# Nanobody design against Pseudomonas phosphoglycerate mutase

Target, phosphoglycerate mutase: MPTRLSFISHARTEAQRQGRFALDEPPEPKSLEKAALIASALKKPVRILCAPEARTLQTAHALGGEIEIIPELEDYDAGDWKGHSLADLQQNIPQALAEWINSPDKAPHGGETVNELCVRVGTWLDSFREEGHFAVVTHPFVIRAAILHALQASTASFNLIDIEPLAIVDLRFNERWRLRF

Starting nanobody, numbered sequentially: EVQLVESGGGLVQPGGSLRLSCAASGFTSDLKGAAWFRQAPGKEREGVSGIDLEFGATYYADSVKGRFTISSDNAKNTVYLQMNSLRPEDTAVYYCARARNYGSAGYKPSDYDYWGKGTLVTVSS

This is the structural model for those sequences.
């Protein structure tokens, strides 16, 4: 009856292991094996909503069930920083990195701003009209945006939230979105 | 090489139904994605529906959800679009597209490697 979204961060990728901005790559096989355990730990979701990338699609497939692709759940567009580590950026372009960290309205990499991501995800959440329990397989940055929206928190808090591979974040709608542990 | 042939277009009244087919021939064993796009006169080509053939994940544009259904028959190398409750705004040339890699979103034309020539669908009183 009420809406429950179980946001699931995709299985671990090589980029995540190396502290890099995401690349178009599959998850590590051992992390995909762990995704099957998540299906048994979730209370019977009714459908899987999935970001369009291969890393989320393969994670959703490992959970099992019918998968619907939702373009609005696609990863943050990190522009020219895709594949680069925070360490490399700090060494080579520290002022641009500091700008990104401190200014959610800036995109020195040429992609999305953090504010634009938060608007995209928040708009999708507020447009969601279906009742029941859904698994939502997406990306750490998208889940951060969903949390900030549910809490009505400042986008300045974006980088204070860490989402581990295969983490589950539960949002429930009853007149408003609520974060549940 | 891979060739795609659409069929099933035509003239239909509002509220009617059509079923589009897209048969693939040539080297097709590694085709992993399929989609339908459409282009109305004076408009840009837009994604209608897509399917990931390996995992069965589907995409539908908001304008067609609940009315259109994508499906595949892998033994026949054919992808279908069942179009119900057709409206005048559905009038367009419909294109089949196929990809060797997963289409990440199923709605971006740049994700698709092969295209059919299109079949016209006209929805008119």
């Amino acid at each position: 009856m009420p809406t429950r979204l179980s946001f699931i961060s995709h299985a671990r990728t090589e980029a995540q292991r190396q502290g890099r901005f995401a690349l178009d790559e599959p998850p590590e096989p051992k992390s995909l094996e762990k995704a099957a355990l998540i299906a048994s730990a979730l209370k019977k979701p009714v459908r899987i909503l999935c970001a369009p990338e291969a890393r989320t699609l393969q994670t959703a497939h490992a959970l099992g069930g019918e998968i619907e692709i939702i373009p609005e759940l696609e990863d943050y567009d990190a522009g020219d920083w895709k594949g680069h580590s925070l360490a490399d950026l700090q060494q080579n372009i520290p002022q641009a990195l500091a700008e990104w960290i401190n200014s959610p309205d800036k995109a020195p990499h040429g992609g999305e701003t953090v504010n634009e991501l938060c608007v995209r995800v928040g708009t999708w959440l507020d447009s969601f009209r279906e009742e029941g329990h859904f698994a939502v397989v997406t990306h750490p940055f998208v889940i951060r945006a969903a949390i900030l929206h549910a809490l009505q928190a400042s986008t300045a808090s974006f980088n204070l939230i860490d989402i581990e591979p295969l983490a589950i974040v539960d949002l429930r709608f009853n007149e408003r979105w609520r974060l549940r542990f | 090489e891979v060739q795609l042939v659409e069929s099933g277009g035509g003239l239909v009244q509002p509220g009617g139904s059509l079923r589009l087919s897209c048969a693939a021939s040539g080297f097709t064993s590694d085709l992993k994605g399929a989609a339908w796009f459409r282009q109305a006169p004076g408009k840009e080509r837009e994604g209608v529906s897509g399917i990931d053939l390996e995992f069965g994940a589907t995409y539908y544009a908001d304008s067609v959800k609940g009315r259109f259904t994508i499906s595949s028959d892998n033994a026949k190398n054919t992808v279908y679009l069942q179009m119900n409750s057709l409206r005048p705004e559905d009038t367009a040339v419909y294109y089949c597209a196929r990809a060797r890699n997963y289409g990440s979103a199923g709605y971006k034309p740049s994700d698709y490697d092969y295209w059919g020539k299109g079949t016209l669908v006209t929805v008119s009183s």

All structures and binding effects here are computed rather than measured.

## Step 1: F55H and Y59P

What do F55H and Y59P, both in the nanobody's CDR2, do to the starting design?

Prediction: Affinity falls sharply, so the start remains the parent, the best design so far. F55 lay against target Q58 and H61, and Y59 against target P71. The variant has no reliable pose. Histidine is more polar, and proline may distort the backbone.

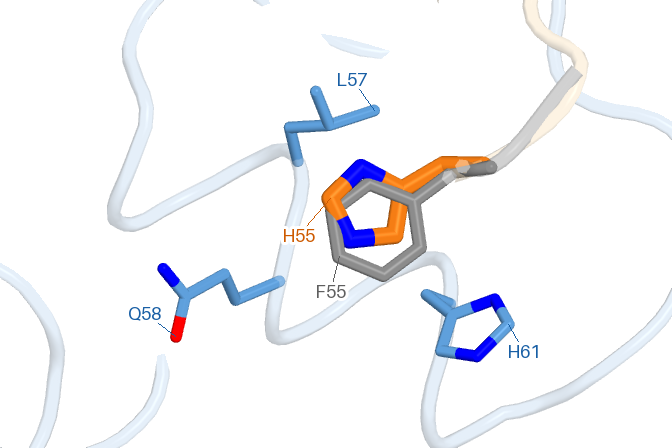
F55H near target L57, Q58 and H61, overlaid on the parent's pose, with the old side chain gray, the new orange and the target blue. Only one of the repeated predictions is pictured each time, with dashes for its possible hydrogen bonds; the discussion ignores those that don't recur across predictions.

## Step 2: G33A and T58V

How does G33A in CDR1 fare alongside T58V in CDR2?

Prediction: Affinity rises, making this the parent. Position 33 has no lasting target contact before or after. Valine keeps threonine's backbone hydrogen bonds to target I67 and I69, and binder A105 now meets I69. The loops may settle better, through either change.

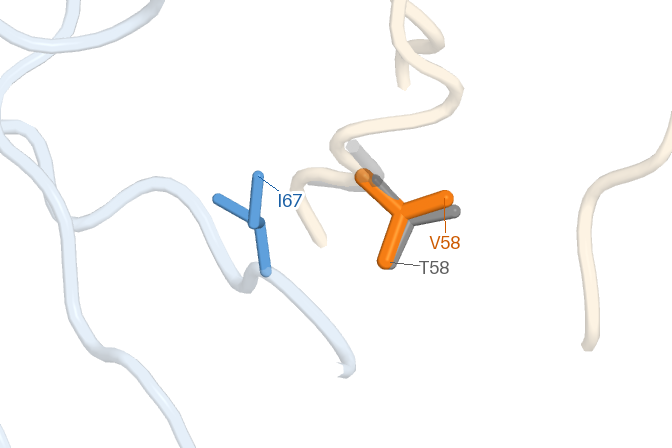
T58V beside target I67.

## Step 3: D52Y, Y59P and G103R

What if D52Y and Y59P in CDR2 join G103R in CDR3?

Prediction: A far weaker binder is expected, and the parent stays. Binder D52 and G103 only grazed target L57 and P52, respectively. No pose is dependable now, perhaps because of added bulk or the proline replacing Y59.

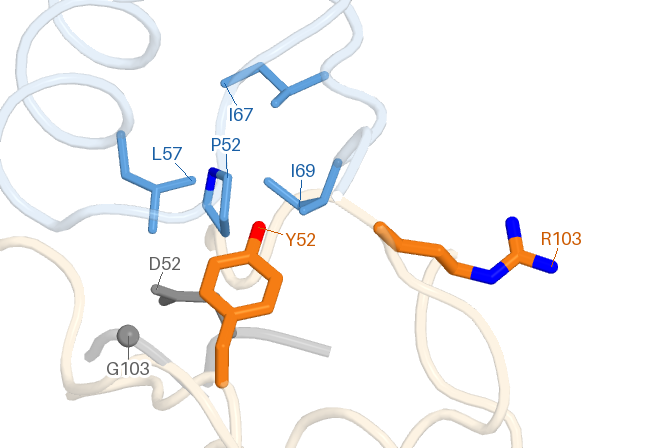
D52Y and G103R with target P52, L57, I67 and I69.

## Step 4: F55E, A57F and Y107R

What follows from F55E and A57F in CDR2 with Y107R in CDR3?

Prediction: Affinity drops steeply, and the changes are discarded. Besides F55's packing, the parent has A57 against target I67 and I69, while Y107 rests on target P52 and P71 and hydrogen-bonds to E74. Charge or crowding at these largely nonpolar contacts could explain why no convincing pose emerges.

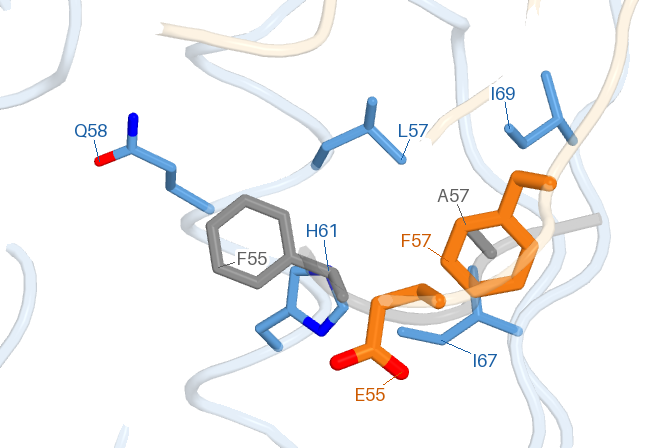
A57F and F55E with target L57, Q58, H61, I67 and I69.

## Step 5: A105I and Y107F

How does CDR3 respond to A105I and Y107F?

Prediction: This should be a much weaker binder, so the parent stands. The pose is uncertain. Isoleucine may crowd target I69 where alanine fitted, and phenylalanine lacks the hydroxyl to bond with target E74.

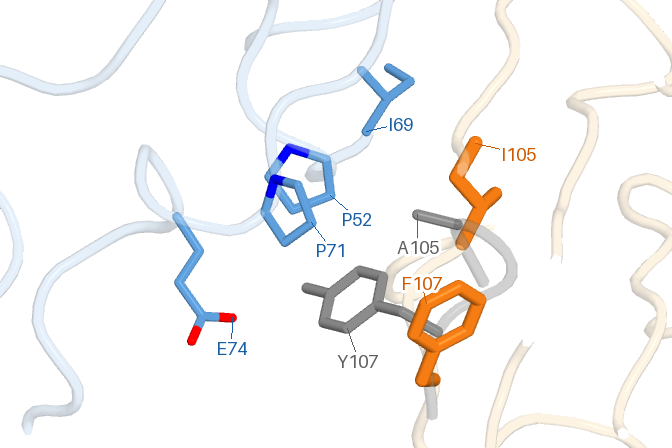
A105I and Y107F with target P52, I69, P71 and E74.

## Step 6: V58L and G103F

What comes of V58L with G103F?

Prediction: Affinity falls, and neither change is kept. Leucine preserves the backbone bonds to target I67 and I69. F103 leans on target D24, where glycine had brushed P52, and binder F55 gains target L57. These contacts do not explain the loss.

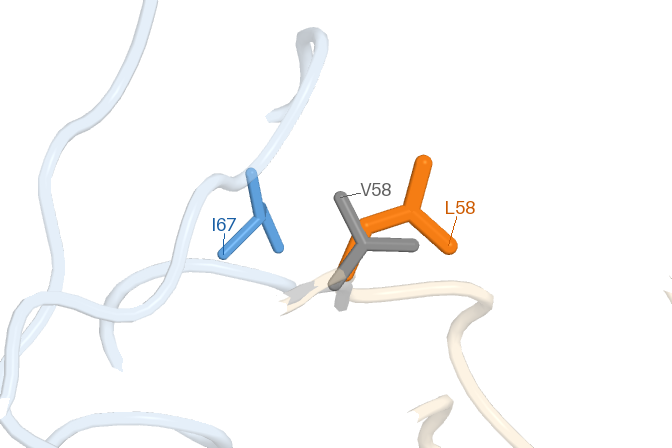
V58L beside target I67.

## Step 7: D52L and Y102N

What happens with D52L in CDR2 and Y102N in CDR3?

Prediction: A stronger binder is expected, and it becomes the parent. Leucine nestles against target L57 and I69, plausibly suiting them better than charged aspartate. N102 gives up tyrosine's contact with target A54 and finds no stable replacement. Neither change is tested alone.

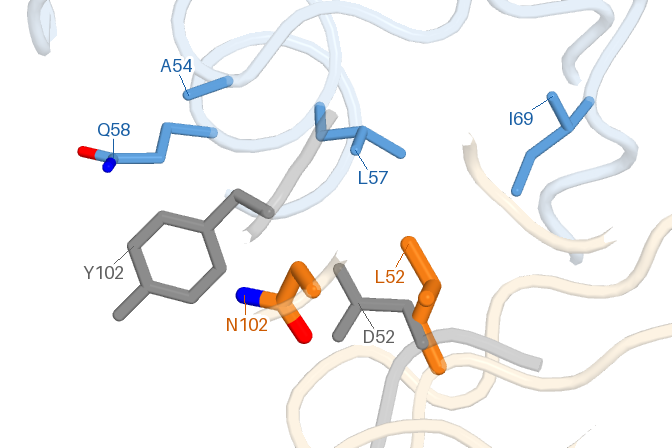
Y102N and D52L with target A54, L57, Q58 and I69.

## Step 8: K32F, V58T and N102Y

What if K32F in CDR1 accompanies the reversals V58T and N102Y?

Prediction: Affinity plunges, leaving the parent in place. Binder K32 and N102 had no persistent target contacts, and V58 bonded through its backbone, so lost side-chain contacts hardly explain the unresolved pose.

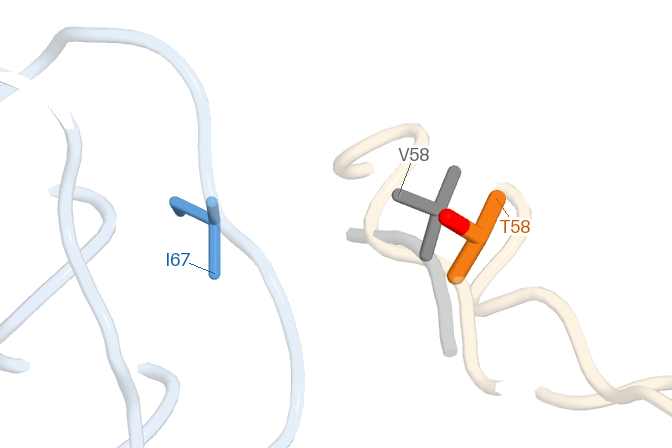
V58T next to target I67.

## Step 9: N102Y and Y107S

How do N102Y and Y107S fare together?

Prediction: The design is expected to bind far more weakly and is set aside. Serine removes the ring that covered target P52 and P71, while position 102 regains a bulky one. No trustworthy pose results.

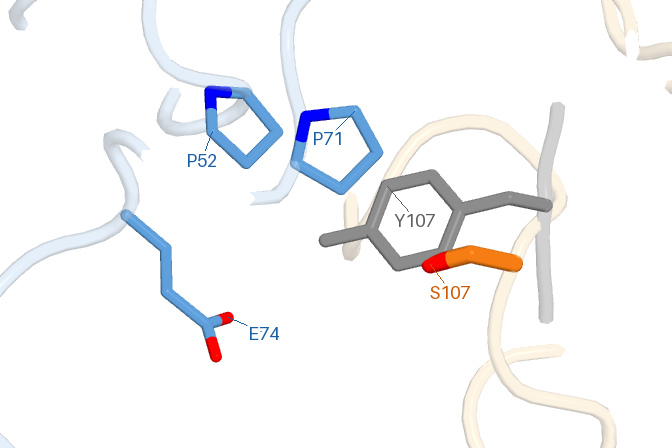
Y107S with target P52, P71 and E74.

## Step 10: K32F and N102Y

What about K32F with just N102Y?

Prediction: Affinity is much lower, and the parent holds. Neither position touches the target consistently, before or after. The rings may act indirectly, by reshaping the binder's loops.

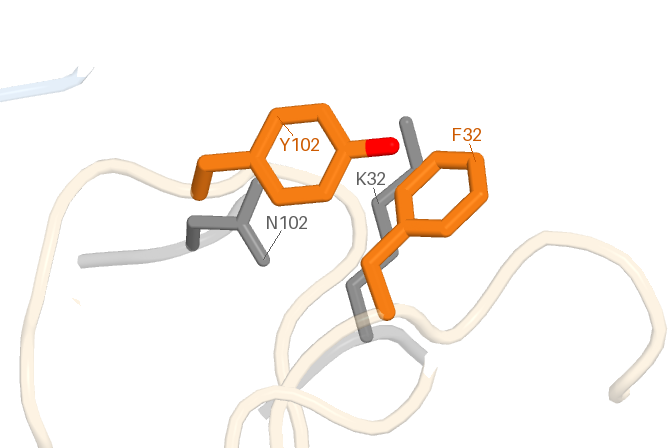
N102Y and K32F, with no target residue close enough to draw.

## Step 11: K32F, N102Y and Y107S

What results from combining K32F, N102Y and Y107S?

Prediction: Affinity again falls far below the parent's, and nothing is kept. Adding serine to the previous pair removes the ring beside target P52 and P71 and leaves the pose in doubt.

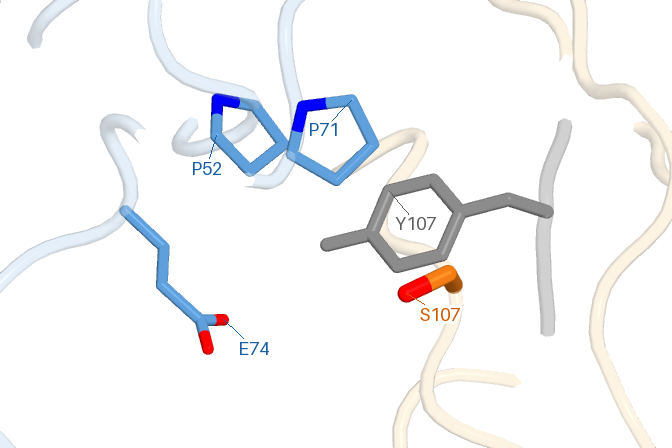
Y107S near target P52, P71 and E74.

## Step 12: V58T, N102Y and Y107S

And V58T with N102Y and Y107S?

Prediction: A much weaker binder is expected, so the parent continues. Threonine could in principle keep the backbone bonds to target I67 and I69, but there is no credible pose to inspect.

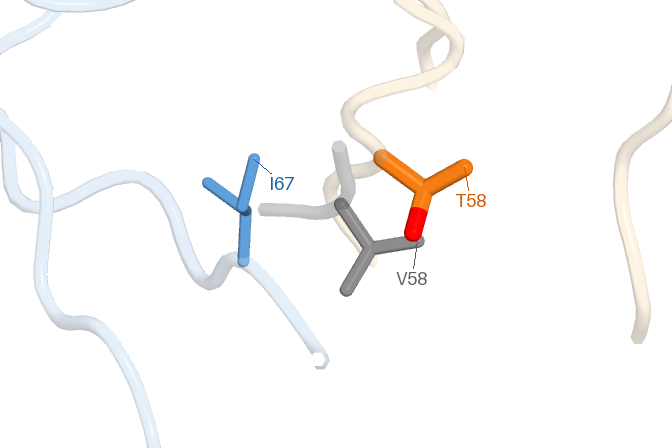
V58T alongside target I67.

## Step 13: V58T and N102Y

What do V58T and N102Y do by themselves?

Prediction: Affinity falls heavily, the pose is unsettled, and the parent remains. Every step since D52L was adopted has included N102Y, suggesting that tyrosine suits this background poorly, although it was tolerated alongside binder D52.

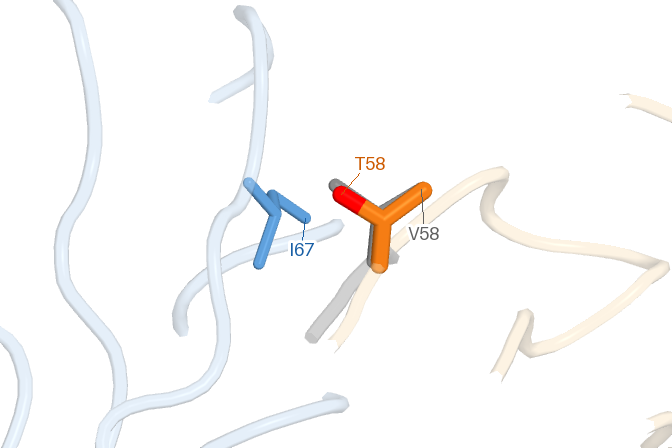
V58T with target I67.

## Step 14: L52S, V58T and Y107S

What happens when L52S joins V58T and Y107S?

Prediction: Affinity rises, giving a new parent. S52 only skims target L57 and I69, T58 keeps its backbone bond to I69 but not I67, and S107 retains target P71 but not P52.

Elsewhere, binder Y59 gains target I69 as A105 leaves it, N102 hydrogen-bonds to the backbone of target D24, and S104 meets target E53. Smaller side chains may let CDR3 reseat. The gain also strengthens the suspicion that N102Y drove the preceding losses.

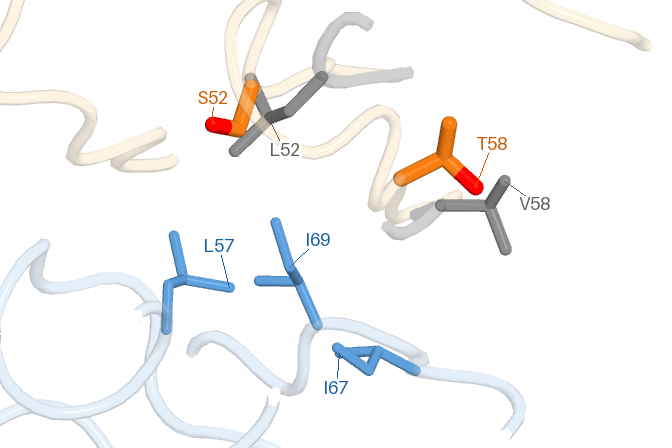
V58T and L52S with target L57, I67 and I69.

## Step 15: F55S, S104A and A105V

How does F55S fare with S104A and A105V in CDR3?

Prediction: Affinity declines sharply, with no firm pose, and the parent is retained. Serine loses F55's coverage of target L57, Q58 and H61. Alanine lacks the hydroxyl that probably bonds S104 to target A54's backbone, and valine may disturb A105's backbone bond to target P52.

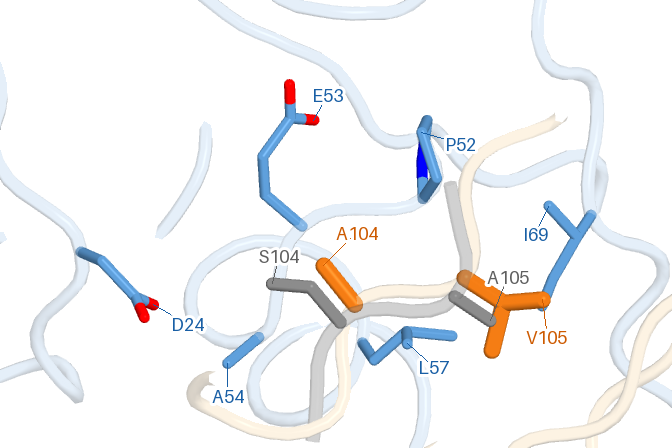
S104A and A105V overlaid on the parent's pose, with target D24, P52, E53, A54, L57 and I69.

## Step 16: F55L and S107F

What is the effect of F55L with S107F?

Prediction: This is expected to be a far weaker binder, and it is dropped. Its pose is unclear. Leucine may not replace the flat ring against target L57, Q58 and H61, and phenylalanine may crowd the reseated CDR3 near target P71.

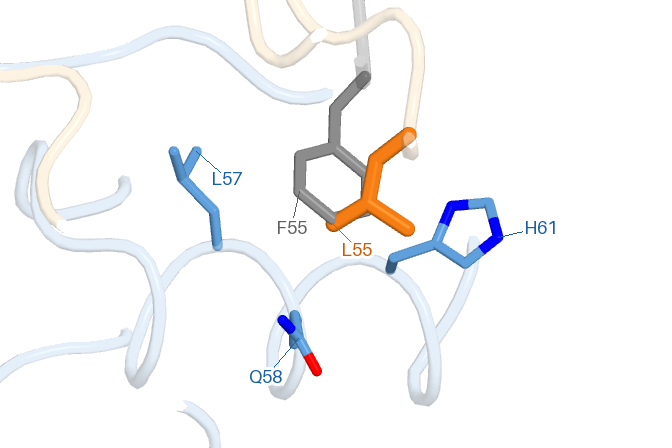
F55L with target L57, Q58 and H61.

## The final design

The best design comes from step 14 and carries G33A, D52S, Y102N and Y107S. Its interface is confidently modelled, and its predicted affinity is far above the start's.

Final sequence: EVQLVESGGGLVQPGGSLRLSCAASGFTSDLKAAAWFRQAPGKEREGVSGISLEFGATYYADSVKGRFTISSDNAKNTVYLQMNSLRPEDTAVYYCARARNNGSAGSKPSDYDYWGKGTLVTVSS

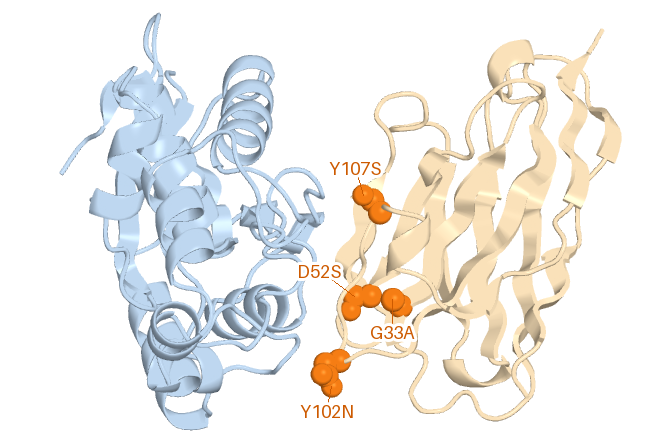
The final complex, target pale blue and binder pale orange, with side chains that differ from the start as orange spheres.

## What does this target want from a binder?

In CDR2, the predictions favor aromatic F55 against target L57, Q58 and H61, small A57 against I67 and I69, and Y59 over I69 and P71. Binder position 58 bonds to target I69 through its backbone and accepts threonine or valine. Serine or leucine can serve at binder position 52.

In CDR3, they favor compact residues: N102, S104 and A105 hydrogen-bond to the backbone at target D24, A54 and P52, respectively, and S107 rests on target P71. Framework K65 and CDR3 K108 form salt bridges with target E68 and E74, suggesting a place for positive charge, though neither was varied. Binder D111 lies near the like charge of E74, a possible liability.

The predictions discourage replacing binder F55, placing proline at 59, enlarging 57, 103 or 105, and restoring tyrosine at 102. Each was tried only with other changes, so these cautions remain inferences.